# Building a minibinder around a tryptophan

A tryptophan, with its broad, flat indole ring, sits at the start of a helix on a cobalamin B12-binding domain-containing protein from Streptomyces anulatus. Our starting design, an 87-residue minibinder, gathers several side chains around it. The structures and every effect on binding described here come from computation rather than experiment.

Target sequence: MPVNSPPGPVAVVATISSDAHSWNLVVLQLLLEEHGYTVHNLGPCTRPAELVDCLKFVRPDLVVLSTVNGHGLIELPQVVRSLGGTRVVVGGKLNTTRVSAGDIGRLMDVGVDRVFTESEPLEAFLDYLRALDSERRSTHPAYREMFPRAVAG

Starting binder: SPEGKTLIHRKEKTVKSGGEEVTYIRELYKDEDGYYLAQSGLSDIKPISLEKIEQLNDPKNDIESFDDSTSLEEIRKNLDEVAEILQ

Computed backbone of the complex, before any changes:
């Protein structure tokens, strides 16, 4: 193995303070790890201050916020505003009813890179990760040589 | 831990039901072949696909929905619904 290999990408997985669900976060962690991420999973009922502090220490390449209790449209905007310029995506059951294009637009206006609604298949998230991986590979020559696409499984 | 498998996540919930404290557990394990769920009400650890793991959050399946007011009927329904996910 090359001595000077670049570090793999880092992700933080979290939710909102009102959401006690954990299995969605576990699935996201496992998917991210399959794509080469080192993952910091903050667990259910994530307090915004804990998330902000984690980002100061960890400096992730990606923050994934997943909430399934229907309160995401209400709680996520202020959380996302507190994250600065870190790339953040959100997803899950974000509202008790349908999520409109206007709702998605408002989340993107506060800094969300991509919104994954409840109606989207998990493959949409995987496609997003593949696009990020391609972007990383195209901008870092050493990374292209060390992390060939695995046909695991 | 089951031989050759790594514990990924453990979730447990303790409730008083009918004057007794009962603890319900779910554990997710992994090996090179896939993922496996152990839980209260299953006799053996069972394979589970990644896509089905998130279904454990559905209120009808999630042990975090249990509290001291949850009836034994509701708990049994939850355990049965998870057994259906594994099929």
């Amino acid at each position: 193995m090359p001595v000077n290999s670049p570090p793999g990408p880092v992700a933080v997985v979290a939710t909102i303070s009102s959401d006690a669900h954990s299995w969605n976060l576990v699935v996201l962690q496992l998917l991210l790890e399959e794509h080469g991420y080192t993952v910091h999973n903050l667990g259910p009922c994530t307090r915004p201050a804990e998330l902000v502090d984690c980002l100061k220490f960890v400096r992730p390449d990606l923050v994934v916020l997943s909430t399934v209790n229907g309160h995401g449209l209400i709680e996520l905007p202020q959380v996302v505003r507190s994250l600065g310029g870190t790339r953040v995506v959100v997803g899950g059951k974000l509202n008790t009813t349908r999520v409109s294009a206007g709702d998605i637009g408002r989340l993107m206006d506060v800094g969300v890179d991509r919104v994954f609604t409840e109606s989207e298949p998990l493959e949409a998230f995987l496609d997003y990760l593949r696009a990020l991986d391609s972007e990383r590979r195209s901008t870092h020559p050493a990374y292209r040589e060390m992390f060939p696409r695995a046909v695991a499984g | 831990s089951p031989e050759g498998k790594t514990l990924i996540h453990r979730k447990e919930k303790t409730v008083k039901s009918g004057g007794e404290e009962v603890t319900y557990i779910r554990e997710l394990y992994k090996d090179e072949d896939g993922y496996y769920l152990a839980q209260s009400g299953l006799s053996d650890i069972k394979p589970i696909s990644l896509e089905k793991i998130e279904q454990l959050n559905d209120p009808k399946n999630d042990i975090e929905s249990f509290d001291d007011s949850t009836s034994l009927e509701e708990i049994r329904k939850n355990l049965d619904e998870v057994a259906e996910i594994l099929q």

Residues belong to the binder unless marked as the target's. The tryptophan is target W23, met by H9, K11, R26 and L28 from the binder's strands, I53 and L56 from its first helix, and N57 from the following loop. Farther along, I8, Y35 and L50 rest against target L30. Each step makes a few swaps in the working design, the best so far, and is judged against it.

## Along the target helix

Step 1 makes the swaps I8->L and E64->R, and the modelled interface deteriorates sharply. I8, on the first strand, lies against target L30, while loop residue E64 has no stable partner. The variant cannot be placed reliably, so there are no new contacts to show whether the altered branching or the reversed charge is responsible.

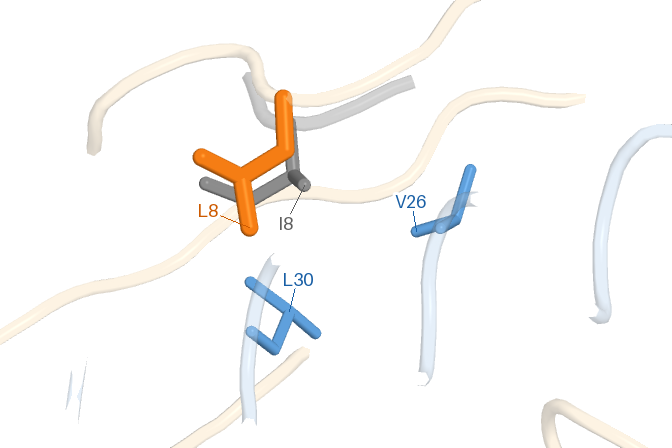
I8->L beside target V26 and L30, with the old side chain gray, the new one orange and target residues blue. Each close-up shows one of several predicted models, with close polar atoms joined by dashes; some don't hold up in repeat predictions, and the text doesn't count them.

Step 2 combines E54->L, L72->I and V82->I for a predicted gain. On the first helix, E54 only grazes target N24 and V27, whereas L54 nestles against target V27, L31 and L122. Leucine can cover this greasy patch without the cost of burying a charge. That is the likeliest explanation, since the two second-helix swaps make no lasting target contact, but it is not tested alone. All three enter the working design.

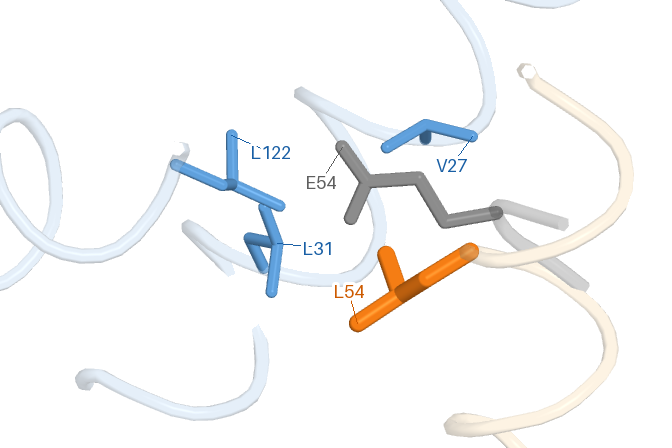
E54->L with target V27, L31 and L122, the old binder overlaid on the new pose.

## The binder's loops and the indole ring

With I45->P and P47->A, step 3 improves the modelled interface. Neither loop position holds onto the target before or after, yet D62 now meets target W23 and S65 hydrogen-bonds to target H21. Proline restricts the backbone, so relocating one may change how the binder settles, an indirect effect the contacts cannot confirm. Both swaps are carried forward.

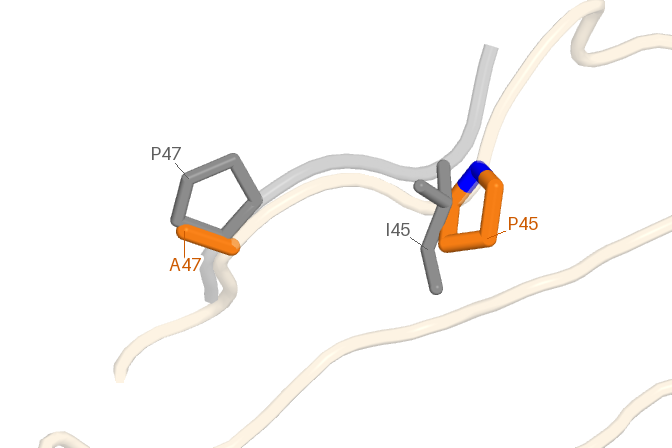
I45->P and P47->A, with no target residue near enough to draw.

Step 4 tries R26->Y and E81->K, giving a large predicted loss. Tyrosine on the second strand still touches target W23, and position 81, on the second helix, remains without a partner. Although some packing is added elsewhere, two hydrogen bonds disappear: from K11 to the backbone of target A20, and from the I53 backbone to target W23. Perhaps a rigid ring fits here less easily than flexible arginine. The working design stays as it is.

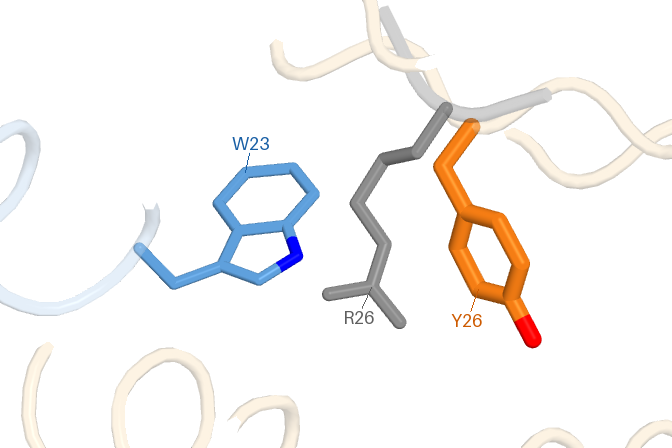
R26->Y next to target W23.

## The first helix, the strands and their neighbors

Step 5 introduces I53->Q, L54->F and E64->Q, and the modelled interface deteriorates badly. In the working design, I53 lies against target W23 and L30, L54 covers its hydrophobic patch, and E64 now rests on target A20 and H21. No dependable pose emerges for the variant. A polar amide at 53 or a bulky ring at 54 could each spoil the fit, as could losing the charge at 64.

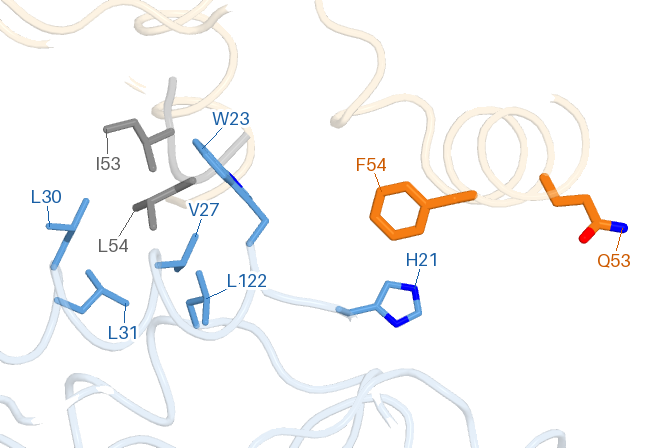
I53->Q and L54->F overlaid on the earlier pose, near target W23, V27, L30, L31 and L122.

In step 6, R26->Y, P59->V and I75->L produce a large predicted loss. Beforehand, R26 touches target W23, loop residue P59 touches target V68, and I75 on the second helix has no regular target contact. The variant's position is uncertain. Valine is nonpolar like proline but lacks its backbone-locking ring, so a looser loop is one possible contributor.

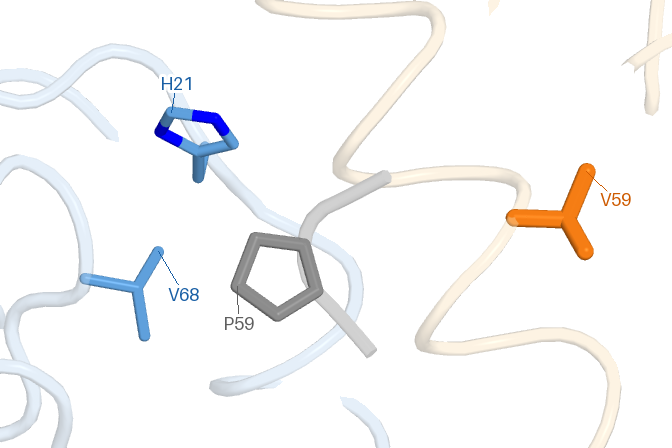
P59->V superimposed on the earlier pose, with target H21 and V68.

Step 7 groups R26->Y and P59->V with E81->K, and the predicted loss is again large. Y26 stays against target W23, but V59 lets go of target V68. H9 also loses target S22 and W23, and K11 loses its bond to target A20. The disturbance thus extends beyond the swapped positions, though no single swap can be blamed.

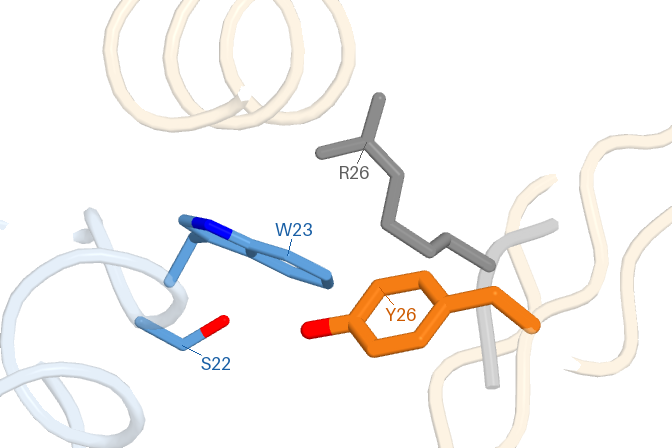
R26->Y alongside target S22 and W23.

Step 8 brings H9->F, K30->Q and L37->F, one on each of three strands; the modelled interface deteriorates greatly. The binder shifts, and position 9 leaves target S22, W23 and V26 for target N41, G43 and P44. Position 30 remains marginal, near target E33. F37 engages target W23, which leucine only brushed, but R26 and L28 lose that ring. The added aromatic bulk seems to displace existing packing.

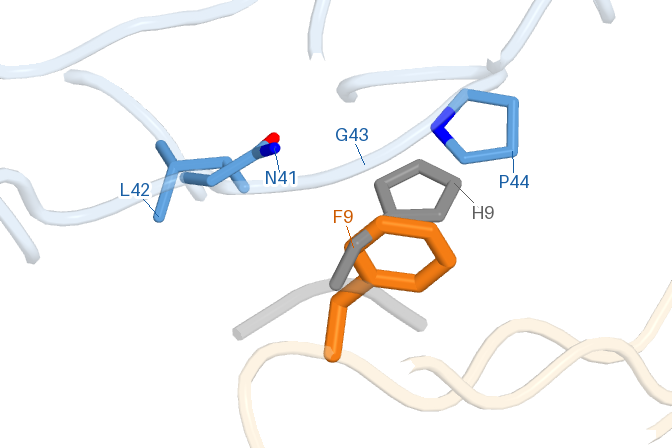
H9->F with target N41, L42, G43 and P44, the old binder overlaid on the new pose.

## The target loop leading into the helix

Step 9 applies R26->H, D62->I and E81->K, with a heavy predicted loss. In the working design, loop residue D62 lies against target H21 and W23 and hydrogen-bonds to the backbone of target S22 and W23. Aspartate suits the start of a helix, where backbone NH groups often lack partners, and isoleucine's side chain cannot accept such bonds. This is plausible chemistry, but the variant yields no trustworthy pose to check it against.

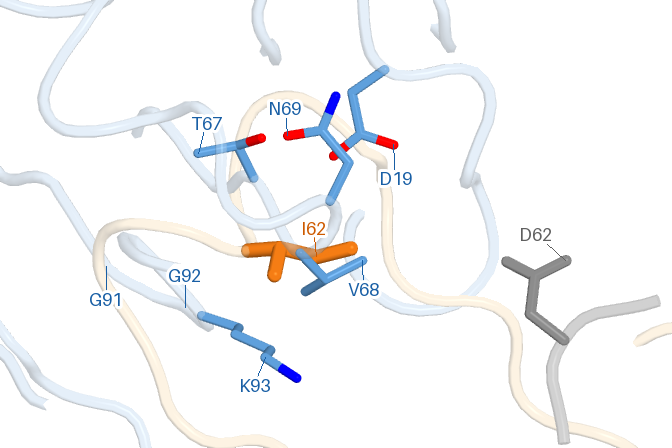
D62->I overlaid on the earlier pose, with target residues including D19, V68 and K93.

Step 10 pairs D62->E with E81->K, and the modelled interface deteriorates steeply. Glutamate keeps the charge and the same target partners, including the backbone bonds. However, H9 loses target S22, while K11 and E64 both lose target A20. The extra methylene may nudge neighboring parts of the binder away, although the charge reversal at 81 could also matter.

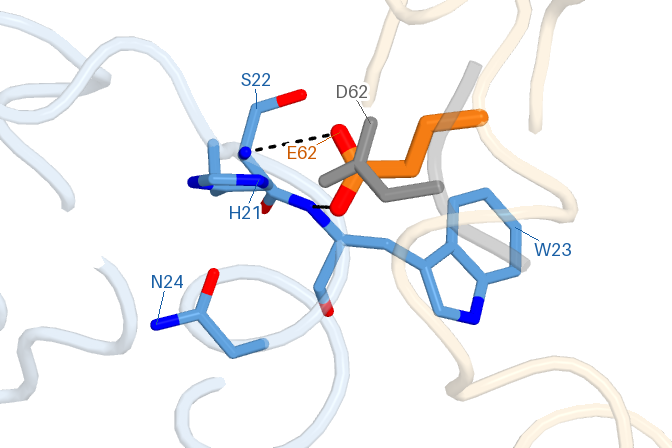
D62->E beside target H21, S22, W23 and N24.

In step 11, R26->Y and D62->E together give a large predicted loss. Y26 retains target W23, but E62 now touches only target H21, without the backbone bonds. K11 again loses its bond to target A20. Position 81 is unchanged here, so this pair does not need E81->K to set the model back.

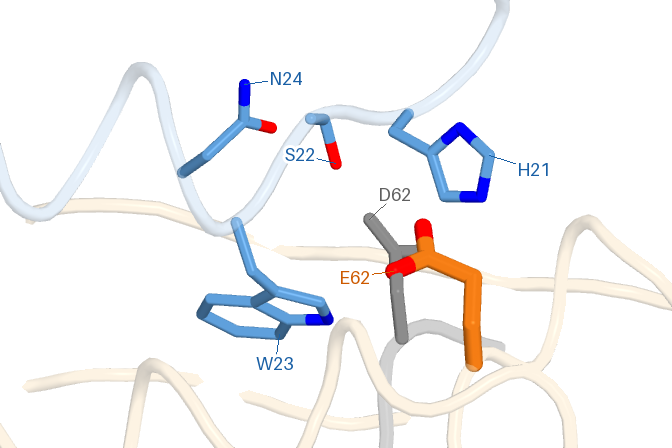
D62->E with the target stretch from H21 to N24.

Step 12 tests K11->S, Y35->W and E64->Q, and the modelled interface deteriorates severely. Serine, perhaps too short, loses lysine's bond to the backbone of target A20. Q64 only skims target A20 and H21, where glutamate sat closely. On the third strand, W35 keeps tyrosine's contact with target L30. The whole binder shifts, which makes causes hard to separate from consequences.

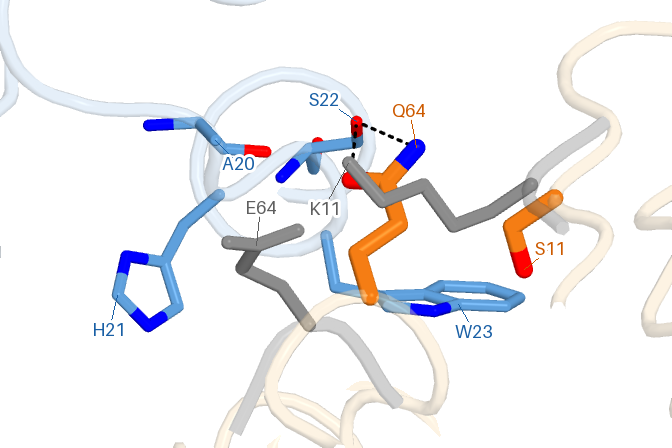
E64->Q and K11->S near target A20, H21, S22 and W23.

## The rim around the tryptophan

Step 13 makes L37->F and L56->M, and the predicted loss is large. F37 turns a glancing contact with target W23 into a fuller one, while M56 gives up leucine's hold on the same ring. The K11 bond to target A20 also goes, though H9 and Y35 gain hydrogen bonds. As in step 8, more bulk at 37 may rearrange the packing without strengthening it.

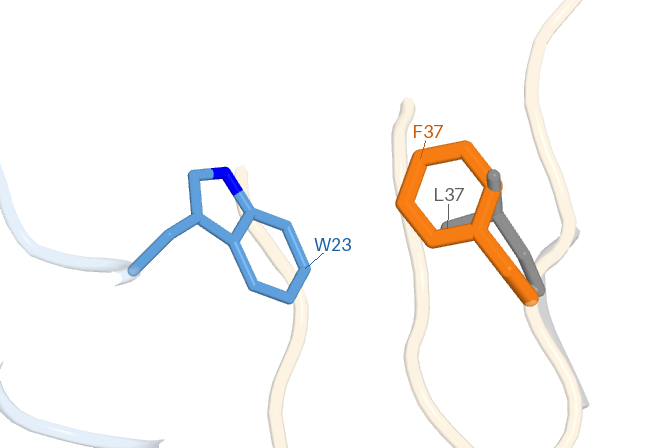
L37->F beside target W23, the old binder superimposed on the new pose.

With K11->E, L37->M and N57->Q, step 14 brings a steep predicted loss. E11 trades the bond to target A20 for one to target W23, and M37 closes in on that ring. Q57 leaves target V27 for target H21, W23 and N24, forming several hydrogen bonds. Meanwhile, L54 loses target L31 and the I53 backbone loses its bond to target W23. Polar groups must shed water to pair up, so the new bonds may not repay what is lost.

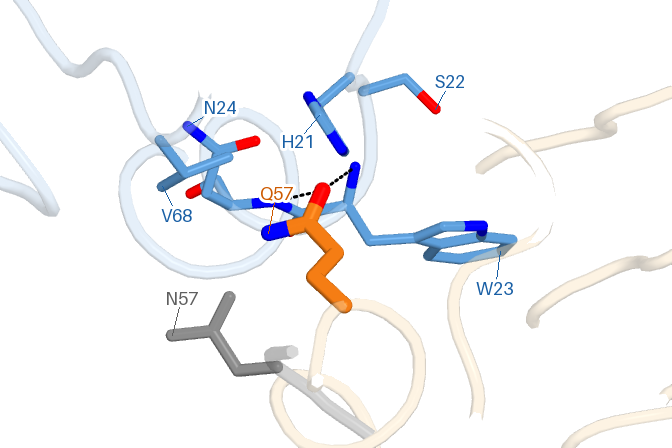
N57->Q near target H21, W23 and N24, the old binder overlaid on the new pose.

Step 15 combines Q39->R, P59->V and D62->E; the modelled interface deteriorates sharply. Q39, on the third strand, has no consistent target partner, whereas P59 meets target V68 and D62 grips the backbone of target S22 and W23. The variant cannot be placed with confidence. Both loop swaps appear in earlier losses, which makes them suspects without clearing the new arginine.

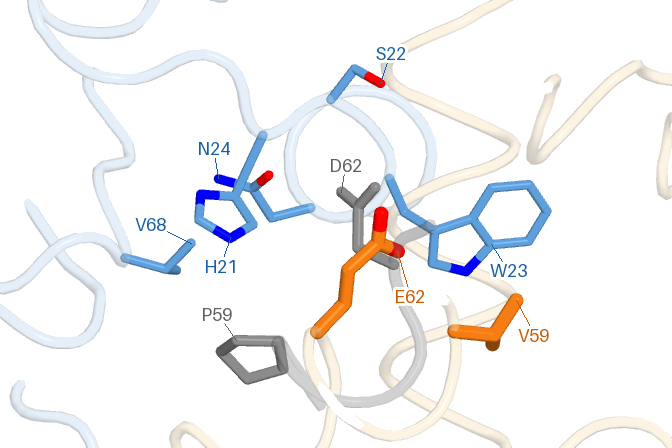
D62->E and P59->V overlaid on the earlier pose, with target H21 to N24 and V68.

Step 16 introduces R26->M, L56->V and E64->W, for a large predicted loss. R26 and L56 both flank target W23 in the working design, and E64 lies on target A20 and H21. The swaps remove two charges, shorten a helix side chain and put a large ring in the loop. Without a reliable pose, the contacts cannot say which matters most.

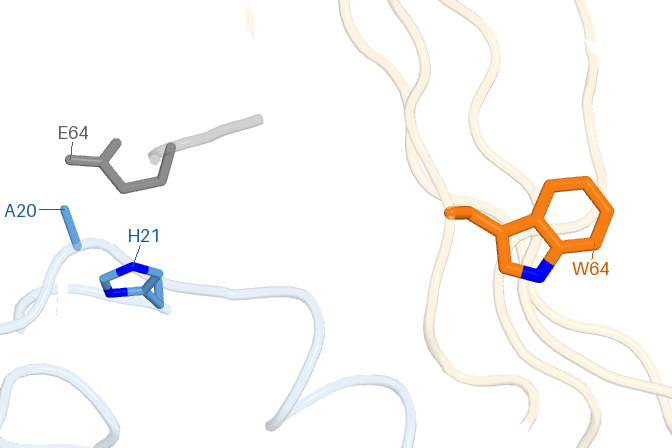
E64->W superimposed on the earlier pose, beside target A20 and H21.

## The whole interface

The best design overall is the working design from step 3, carrying I45->P, P47->A, E54->L, L72->I and V82->I. Its complex is confidently modelled and represents a large predicted gain over the start.

Final binder: SPEGKTLIHRKEKTVKSGGEEVTYIRELYKDEDGYYLAQSGLSDPKAISLEKILQLNDPKNDIESFDDSTSIEEIRKNLDEIAEILQ

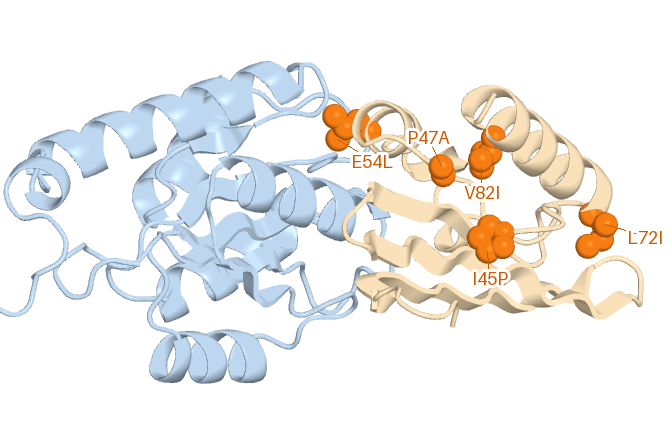
The final complex, with the target pale blue, the binder pale orange and side chains that differ from the start as orange spheres.

The predictions favor a binder that covers three adjoining areas. Around target W23, they favor H9 and the long, flexible R26, together with aliphatic L28, I53 and L56. Along the target helix, they favor nonpolar cover: I8, Y35 and L50 on target L30, and leucine at 54 against target V27, L31 and L122. At the target loop, they favor well-placed polar groups: K11 reaching the backbone of target A20, a short carboxylate at 62 for the backbone of target S22 and W23, and E64 and S65 beside target H21. Nearby, rigid P59 rests on target V68.

Because the swaps come in groups, preferences at single positions remain inferences. Within that limit, the predictions favor avoiding larger or new aromatic rings at 9, 26, 37 and 54, a polar residue at 53, a longer or nonpolar side chain at 62, and extra contacts with target W23 that cost the binder its hold on the neighboring loop and helix.